Side-chain substitutions in a minibinder against an IS200-like transposase

The target was a transposase IS200-like domain-containing protein from Campylobacterota, possibly just one domain of it. Its binding site spanned helices, strands and the loops near its C-terminus.

Target sequence: MSNYTRLYLDGYSYFITIVTQGRNPILIDNISLLRDSFKRSKQRYDYHIDAIIILPDHIHMIITPKHPQDYSKIITHIKRSFVYGLDKNLKEEAREKLTSSSYHRKLSGIWQKRFYEHTIRDEKDWLEKMNYIQHNAVKHEYAETWKQWQYSSFIKNP

Starting binder, 63 residues in three helices: DKLLDELEAKLVIALMFGKVLLRKVKAELKAKGISDKDLKKLIKSAKNEIKYNREIVKKFFGQ

The two are predicted to dock like this:
């Protein structure tokens, strides 16, 4: 029996991109903190990660929340958890680079303020986003093939 | 072999999507000269990758 039905193509799956401020390459160096941030979000929100890739300066993923309206809260929770646990000196350095406007709004300087969200509505869209995640490390020249980037749900089983 | 890796990549996504796309990708690969034996091996490898993908997400992200 195929487990790959089109149930997730009914408008409840989201393609998400989150990016560090200034494309600061801190995510891999802090991968255990990022893992813990996802685990904490899983304690608070019911959602499924269908595919994910983590690069030094950004994350692409497809998520399917049980309650579709939660997608933004899930992303916010992950981002805040990561910032909370991040090294104090790195946070201070990031805040020193902020514009005066961003500082008054109390932005961390760790993440870009906005994240990219695209609601997956049909089969073509799903295929394009899955392929994009599968090959993203190759696109950014971190790997020669899609299965060689260890911070991807598509990594080859050793 | 980078070519085989990309053929497997197509099969992984097709298996995740469903039987209609899988049939189309299988036909495409056979038209490119992939033997039935090699195709069966690639499909088996792709299924193992999907199983591993799910284990990685489960273990790493609390899923």
């Amino acid at each position: 029996m195929s487990n790959y039905t089109r149930l997730y193509l009914d408008g409840y799956s989201y393609f998400i991109t989150i990016v560090t401020q200034g494309r600061n390459p801190i995510l891999i160096d802090n991968i255990s903190l990022l893992r813990d941030s996802f685990k904490r979000s899983k304690q608070r929100y019911d959602y499924h990660i269908d595919a994910i890739i983590i690069l030094p300066d950004h994350i692409h993923m497809i998520i399917t929340p049980k309650h579709p309206q939660d997608y933004s809260k899930i992303i916010t929770h992950i981002k805040r958890s990561f910032v909370y646990g991040l090294d104090k000196n790195l946070k201070e350095e990031a805040r020193e680079k902020l514009t005066s406007s961003s500082y008054h709004r109390k932005l961390s300087g760790i993440w870009q303020k906005r994240f990219y969200e695209h609601t997956i509505r049909d089969e073509k869209d799903w295929l394009e986003k899955m392929n994009y995640i599968q090959h993203n490390a190759v696109k950014h020249e971190y790997a020669e093939t899609w299965k060689q980037w260890q911070y991807s749900s598509f990594i080859k089983n050793p | 072999d980078k070519l085989l890796d990309e053929l497997e990549a197509k099969l992984v996504i097709a298996l995740m999507f469903g039987k209609v796309l899988l049939r189309k990708v299988k036909a495409e690969l056979k038209a490119k000269g992939i033997s039935d034996k090699d195709l069966k091996k690639l499909i088996k490898s792709a299924k193992n990758e999907i199983k591993y993908n799910r284990e990685i997400v489960k273990k790493f992200f609390g899923q």

Every structure and every verdict on binding was computed, not measured. Substitutions were always in the binder, and each mutant was built on the running best and compared with it.

Gln63Asn shortened the binder's C-terminal residue, which had hydrogen-bonded to target Lys42, His48 and the Ile49 backbone. Predicted binding was reduced, and the mutant was dropped. No reliable pose emerged, but the shorter amide may have reached those partners less easily in this background.

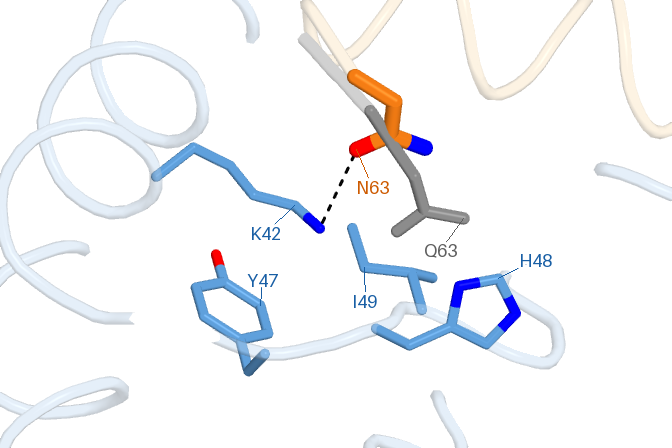
Gln63Asn beside target Lys42, His48 and Ile49, with the old side chain gray, the new one orange and target residues blue. Here and below, any dashes link polar atoms that lie close in one sampled model; the text counts only contacts that most of the models share.

Met16Phe, in the first helix, replaced a side chain resting against target Tyr4, Met130 and Phe154. This mutant was predicted to bind worse and could not be placed with confidence. A rigid ring perhaps fitted poorly where flexible methionine had lain.

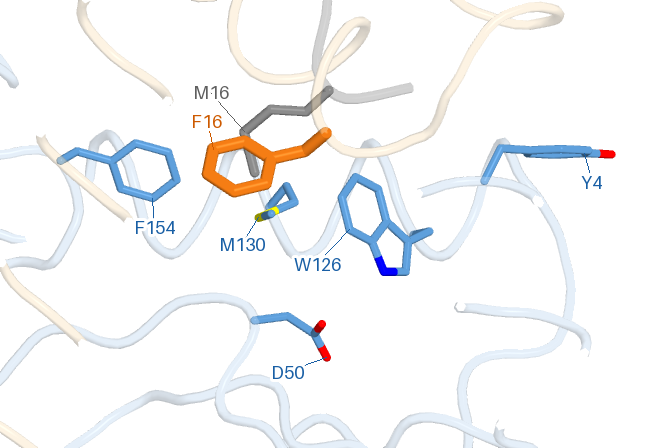
Met16Phe among target Tyr4, Trp126, Met130 and Phe154.

Val57Leu enlarged a third-helix residue that touched target Ile49 and Ser153. Predicted affinity was higher, and this became the running best. Leucine kept the same partners, probably filling the space better, and it also suits a helix better than valine does.

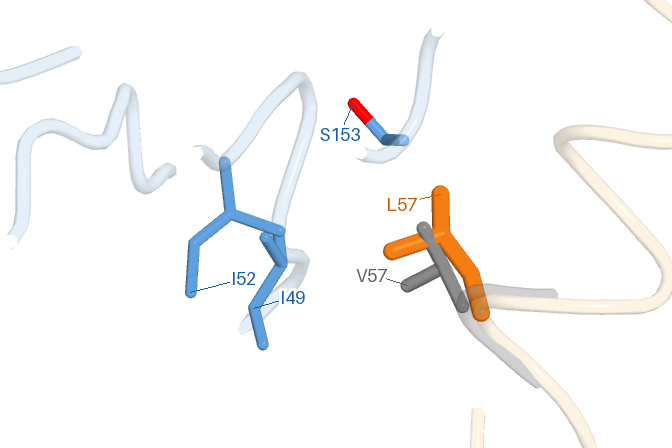
Val57Leu with target Ile49, Ile52 and Ser153.

Gly18Tyr altered the loop after the first helix, where glycine only grazed target Tyr4 and Thr5. The result was a large predicted loss, with no dependable pose. The turn may have needed glycine's backbone freedom, or lacked room for a ring.

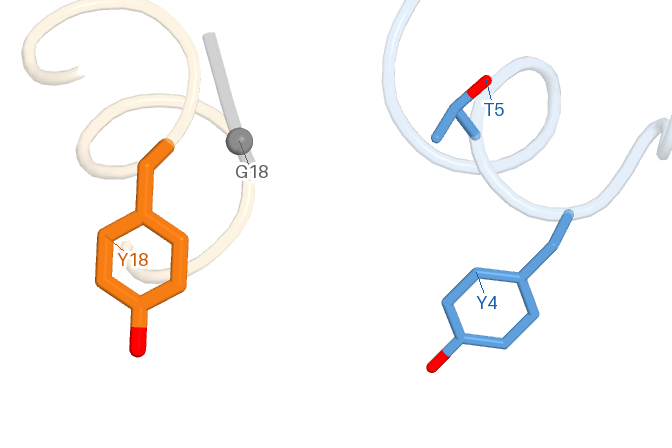
Gly18Tyr near target Tyr4 and Thr5.

Phe17Asn + Leu57Asp + Gly62Lys came next. Phe17 had lain against target Glu123, Trp126 and Leu127, Leu57 against target Ile49 and Ser153, and Gly62 just within reach of target Lys39 and Lys42. Predicted affinity was far lower, and the docking was uncertain. Making two hydrophobic contacts polar and putting lysine near lysines were all plausible causes, which this mutant could not separate.

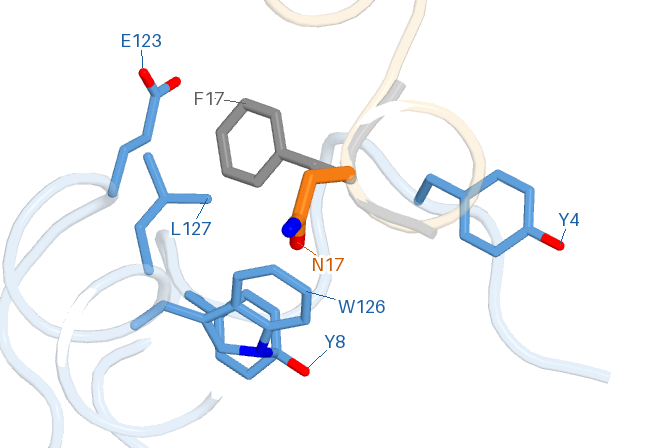
Phe17Asn, laid onto the earlier design's pose, with target Glu123, Trp126 and Leu127.

Phe61Leu removed a third-helix ring that sat among target Phe38, Ile49, Ile52 and Ile54. It was predicted to be very damaging, and no convincing complex formed in the model. In this background, leucine may have left too much of that hydrophobic pocket empty.

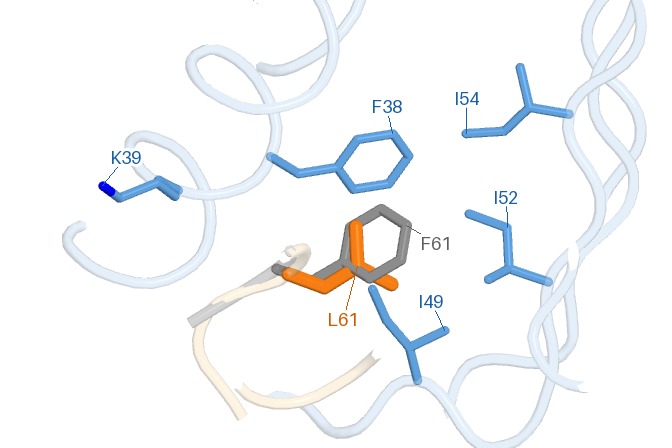
Phe61Leu with target Phe38, Ile49, Ile52 and Ile54.

Tyr52Asp changed a third-helix residue lying along target Ile155, Lys156 and Asn157. The mutant was predicted to bind worse, and its position was unresolved. A short carboxylate presumably could not replace the ring's broad surface, even with a lysine nearby.

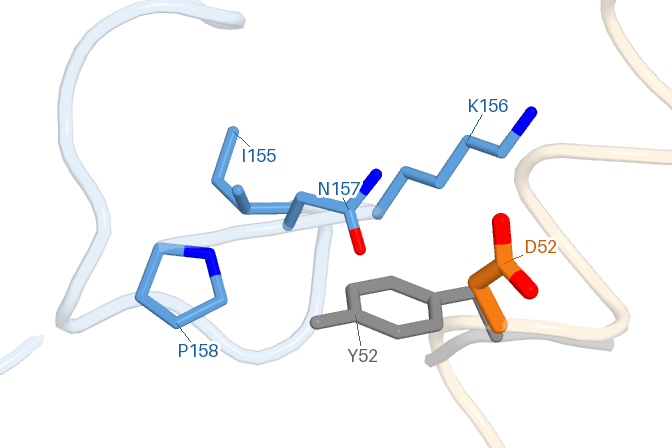
Tyr52Asp along target Ile155, Lys156, Asn157 and Pro158.

Val20Lys, in the second helix, changed a residue with no consistent target contact. It brought a large predicted gain and was carried forward. The lysine only brushed target Glu123. Elsewhere, binder Asn53 gained contact with target Phe154 and a hydrogen bond to the Ile155 backbone, while the backbone of binder Lys59 bonded to target Lys39. Charge attraction may have helped, but so light a touch did not explain the size of the gain.

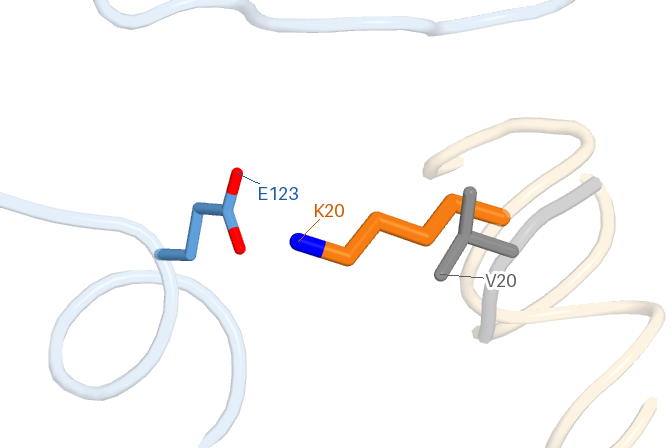
Val20Lys near target Glu123.

Phe61Glu + Gln63Thr changed both the ring in the target's Phe38 pocket and the amide bonded to target Lys42 and the Ile49 backbone. Predicted binding was sharply reduced, with no trustworthy pose. A charge in a hydrophobic pocket was a likely cost, though threonine's shorter reach could have contributed.

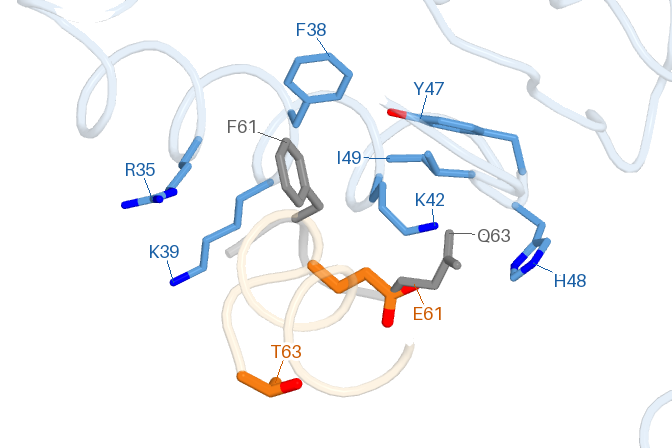
Phe61Glu + Gln63Thr with target Phe38, Lys42, His48 and Ile49.

In Leu15Phe + Tyr52Asp + Leu57Asn, the old residues had respectively skimmed target Tyr4, covered target Ile155 through Pro158, and met target Ile49 and Ser153. The mutant was predicted to bind far worse and was not reliably docked. Tyr52Asp had already been a predicted loss alone, and the other substitutions may have added to it.

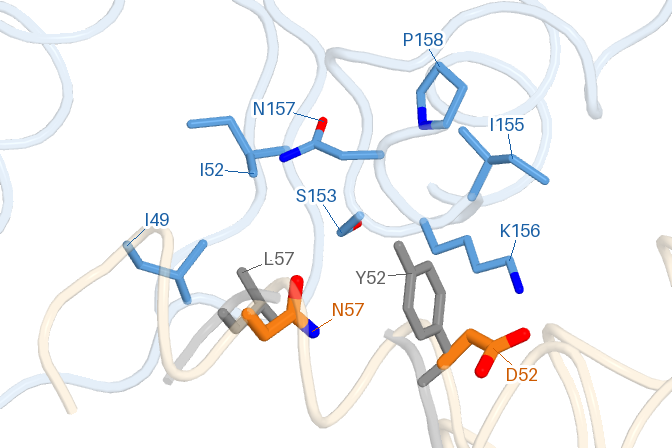
Tyr52Asp and Leu57Asn with target Ile49, Ser153 and Ile155 through Pro158.

Leu15Lys + Met16Lys + Asn53Val followed. Leu15 had lightly met target Tyr4, Met16 had rested on target Tyr4, Met130 and Phe154, and Asn53 had hydrogen-bonded to the backbone of target Ser153 and Ile155. Predicted affinity was much lower, and the pose was doubtful. Charge against a hydrophobic surface and valine's lack of side-chain hydrogen bonds could each have mattered.

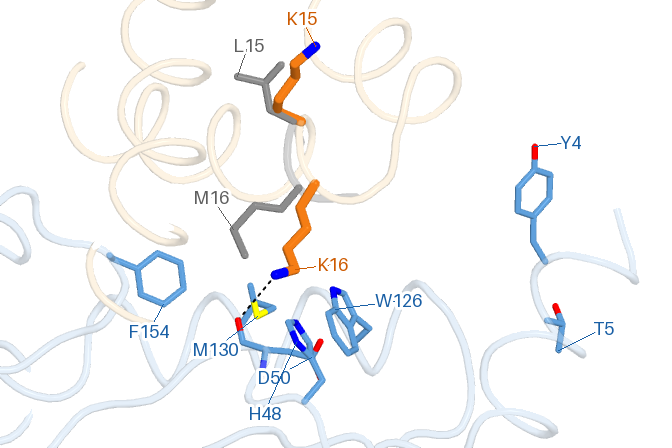
Met16Lys and Leu15Lys with target Tyr4, Met130 and Phe154.

Glu49Ile + Phe60Trp altered the third helix, where Glu49 had touched target Lys156 and bonded to the Asn157 backbone, and Phe60 had leaned on target Arg35. The pair was predicted to be advantageous and joined the running best. The new isoleucine reached target Trp146, Phe154 and Lys156, while tryptophan stayed on Arg35. Extra nonpolar contact and a broader ring against arginine both seemed reasonable explanations, but neither was tested alone.

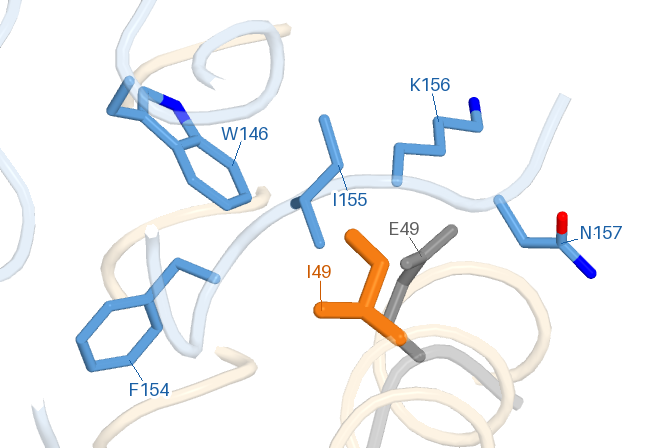
Glu49Ile with target Trp146, Phe154 and Lys156.

Val12Met lengthened a first-helix side chain that touched target Trp146 and Phe154. Predicted binding was essentially unchanged, so valine stayed. Methionine met the same rings, suggesting that the extra length added little.

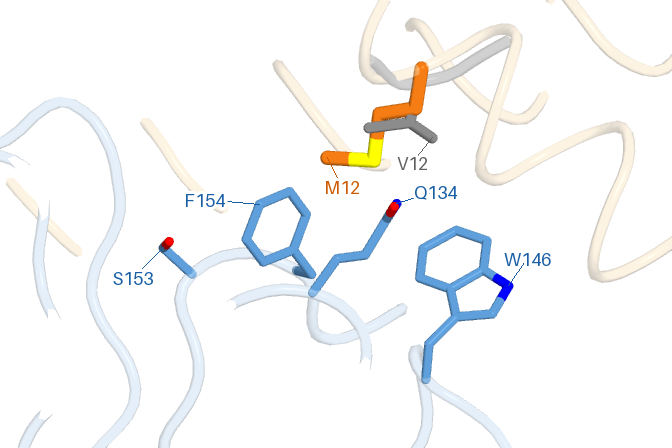
Val12Met beside target Trp146 and Phe154.

Phe61Gln put an amide in place of the ring contacting target Arg35, Phe38, Ile49 and Ile54. A large predicted loss followed. Glutamine lay instead against target Lys42, His48 and Ile49, hydrogen-bonding to His48 and the Ile49 backbone. Those bonds apparently did not repay the loss of hydrophobic packing.

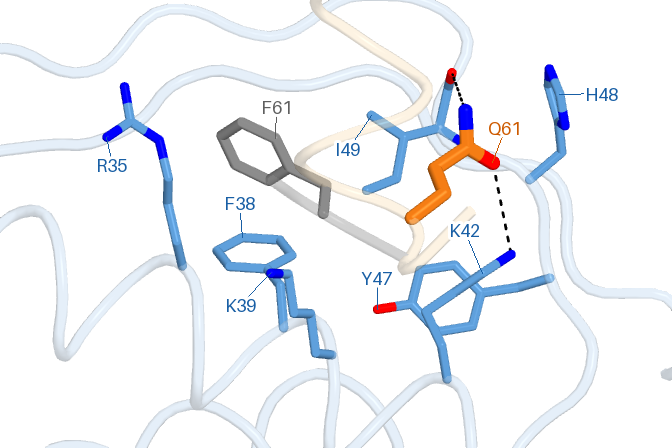
Phe61Gln with target Phe38, Lys42, His48 and Ile49.

Phe61Asp replaced the same ring with a short acid. This mutant was predicted to bind far worse. Aspartate formed a salt bridge with target Lys42 and bonded to the target's Ile49 backbone, but left Phe38 and Ile54 untouched. Again, polar contacts seemed a poor exchange for filling the pocket.

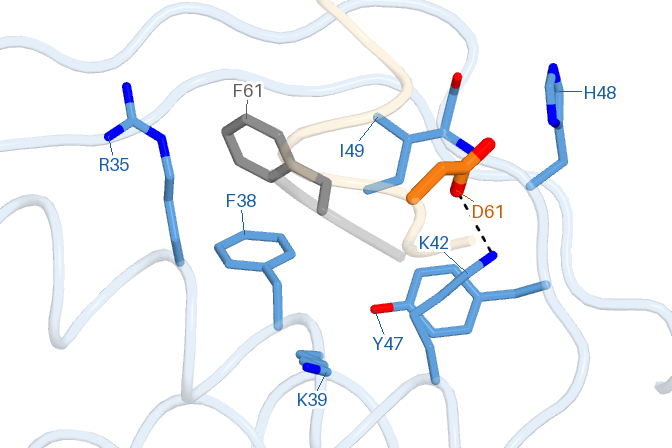
Phe61Asp with target Phe38, Lys42 and Ile49.

Ile13Ala + Met16Ile + Gln63Asn touched both ends of the interface. Ile13 had contacted target Met130, Asn131 and Gln134, Met16 had contacted target Met130 and Phe154, and Gln63 had bonded to target Lys42, His48 and the Ile49 backbone. Predicted binding was improved, and all three were kept. Ala13 touched target Met130 and made a backbone hydrogen bond to Trp126, Ile16 added contact with target Trp126, and Asn63 retained the terminal hydrogen bonds. Binder Lys10 newly met target Leu127, and binder Leu21 and Lys24 met target Glu123. The first helix may have settled differently, but no single substitution could be credited, and Gln63Asn alone had been a predicted loss in the starting design.

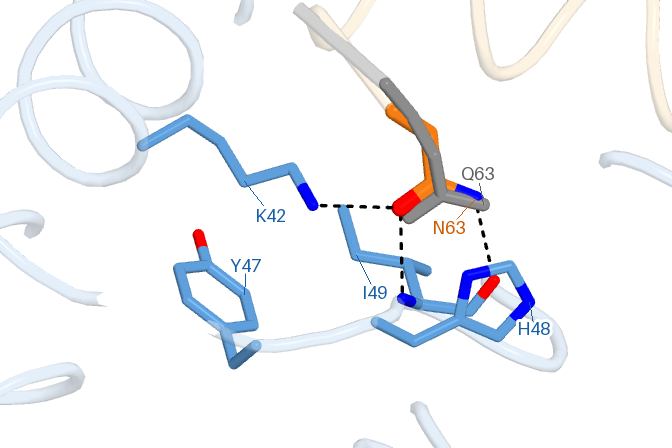
Gln63Asn with target Lys42, Tyr47, His48 and Ile49.

Lys10Met removed the charge from a first-helix residue lying on target Leu127. It was predicted to be tolerated, without a gain, and lysine was retained. Methionine scarcely reached Leu127, so its hydrophobicity probably went unused.

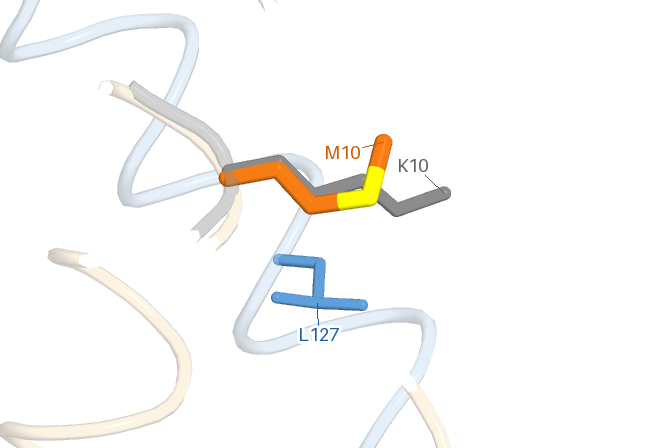
Lys10Met near target Leu127.

Leu21Phe + Phe61Leu changed a second-helix residue on target Glu123 and Leu127, along with the ring in the target's Phe38 pocket. Predicted affinity was about the same, and the running best stood. Phe21 kept leucine's partners, while Leu61 touched target Arg35, Phe38, Ile49 and Ile52 but not Ile54. Phe61Leu alone had earlier been a large predicted loss, so either Phe21 or the substitutions adopted since may have cushioned it.

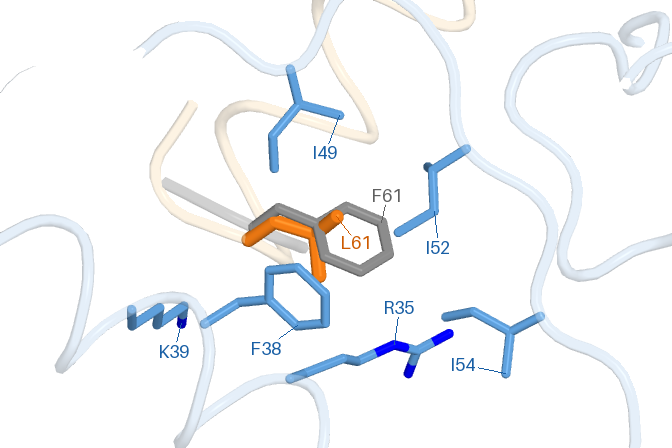
Phe61Leu with target Arg35, Phe38, Ile49, Ile52 and Ile54.

The best design overall carried Ile13Ala + Met16Ile + Val20Lys + Glu49Ile + Val57Leu + Phe60Trp + Gln63Asn. It had a confidently modelled interface and was predicted to bind far better than the start.

Final binder: DKLLDELEAKLVAALIFGKKLLRKVKAELKAKGISDKDLKKLIKSAKNIIKYNREILKKWFGN

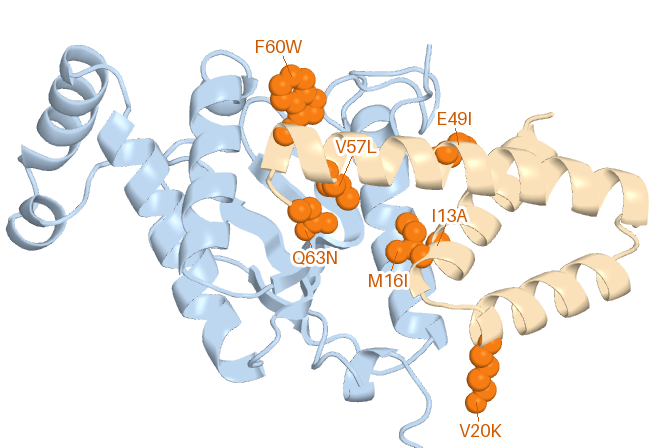
The whole final complex, with the target pale blue, the binder pale orange and side chains that differ from the start as orange spheres.

The predictions favored hydrophobic contacts along the binder's third helix: phenylalanine at 61 in the pocket of target Phe38, Ile49, Ile52 and Ile54, leucine at 57 against target Ile49 and Ser153, and tyrosine at 52 along the target's tail. On the first helix, they favored a flexible or branched nonpolar residue at 16 against target Met130 and Phe154, followed by glycine at 18. Lysine was preferred to valine at 20, near target Glu123.

Support for binder Ala13, Ile16, Phe17, Ile49 and Trp60 came only from combined substitutions, as did that for Asn53, which bonded to target Ser153. Position 63 suited an amide facing target Lys42 and His48, its best length apparently depending on context. Above all, the predictions argued against polar or charged residues at 61, even ones making new hydrogen bonds or salt bridges, and against aspartate at 52 and aromatic rings at 16 or 18.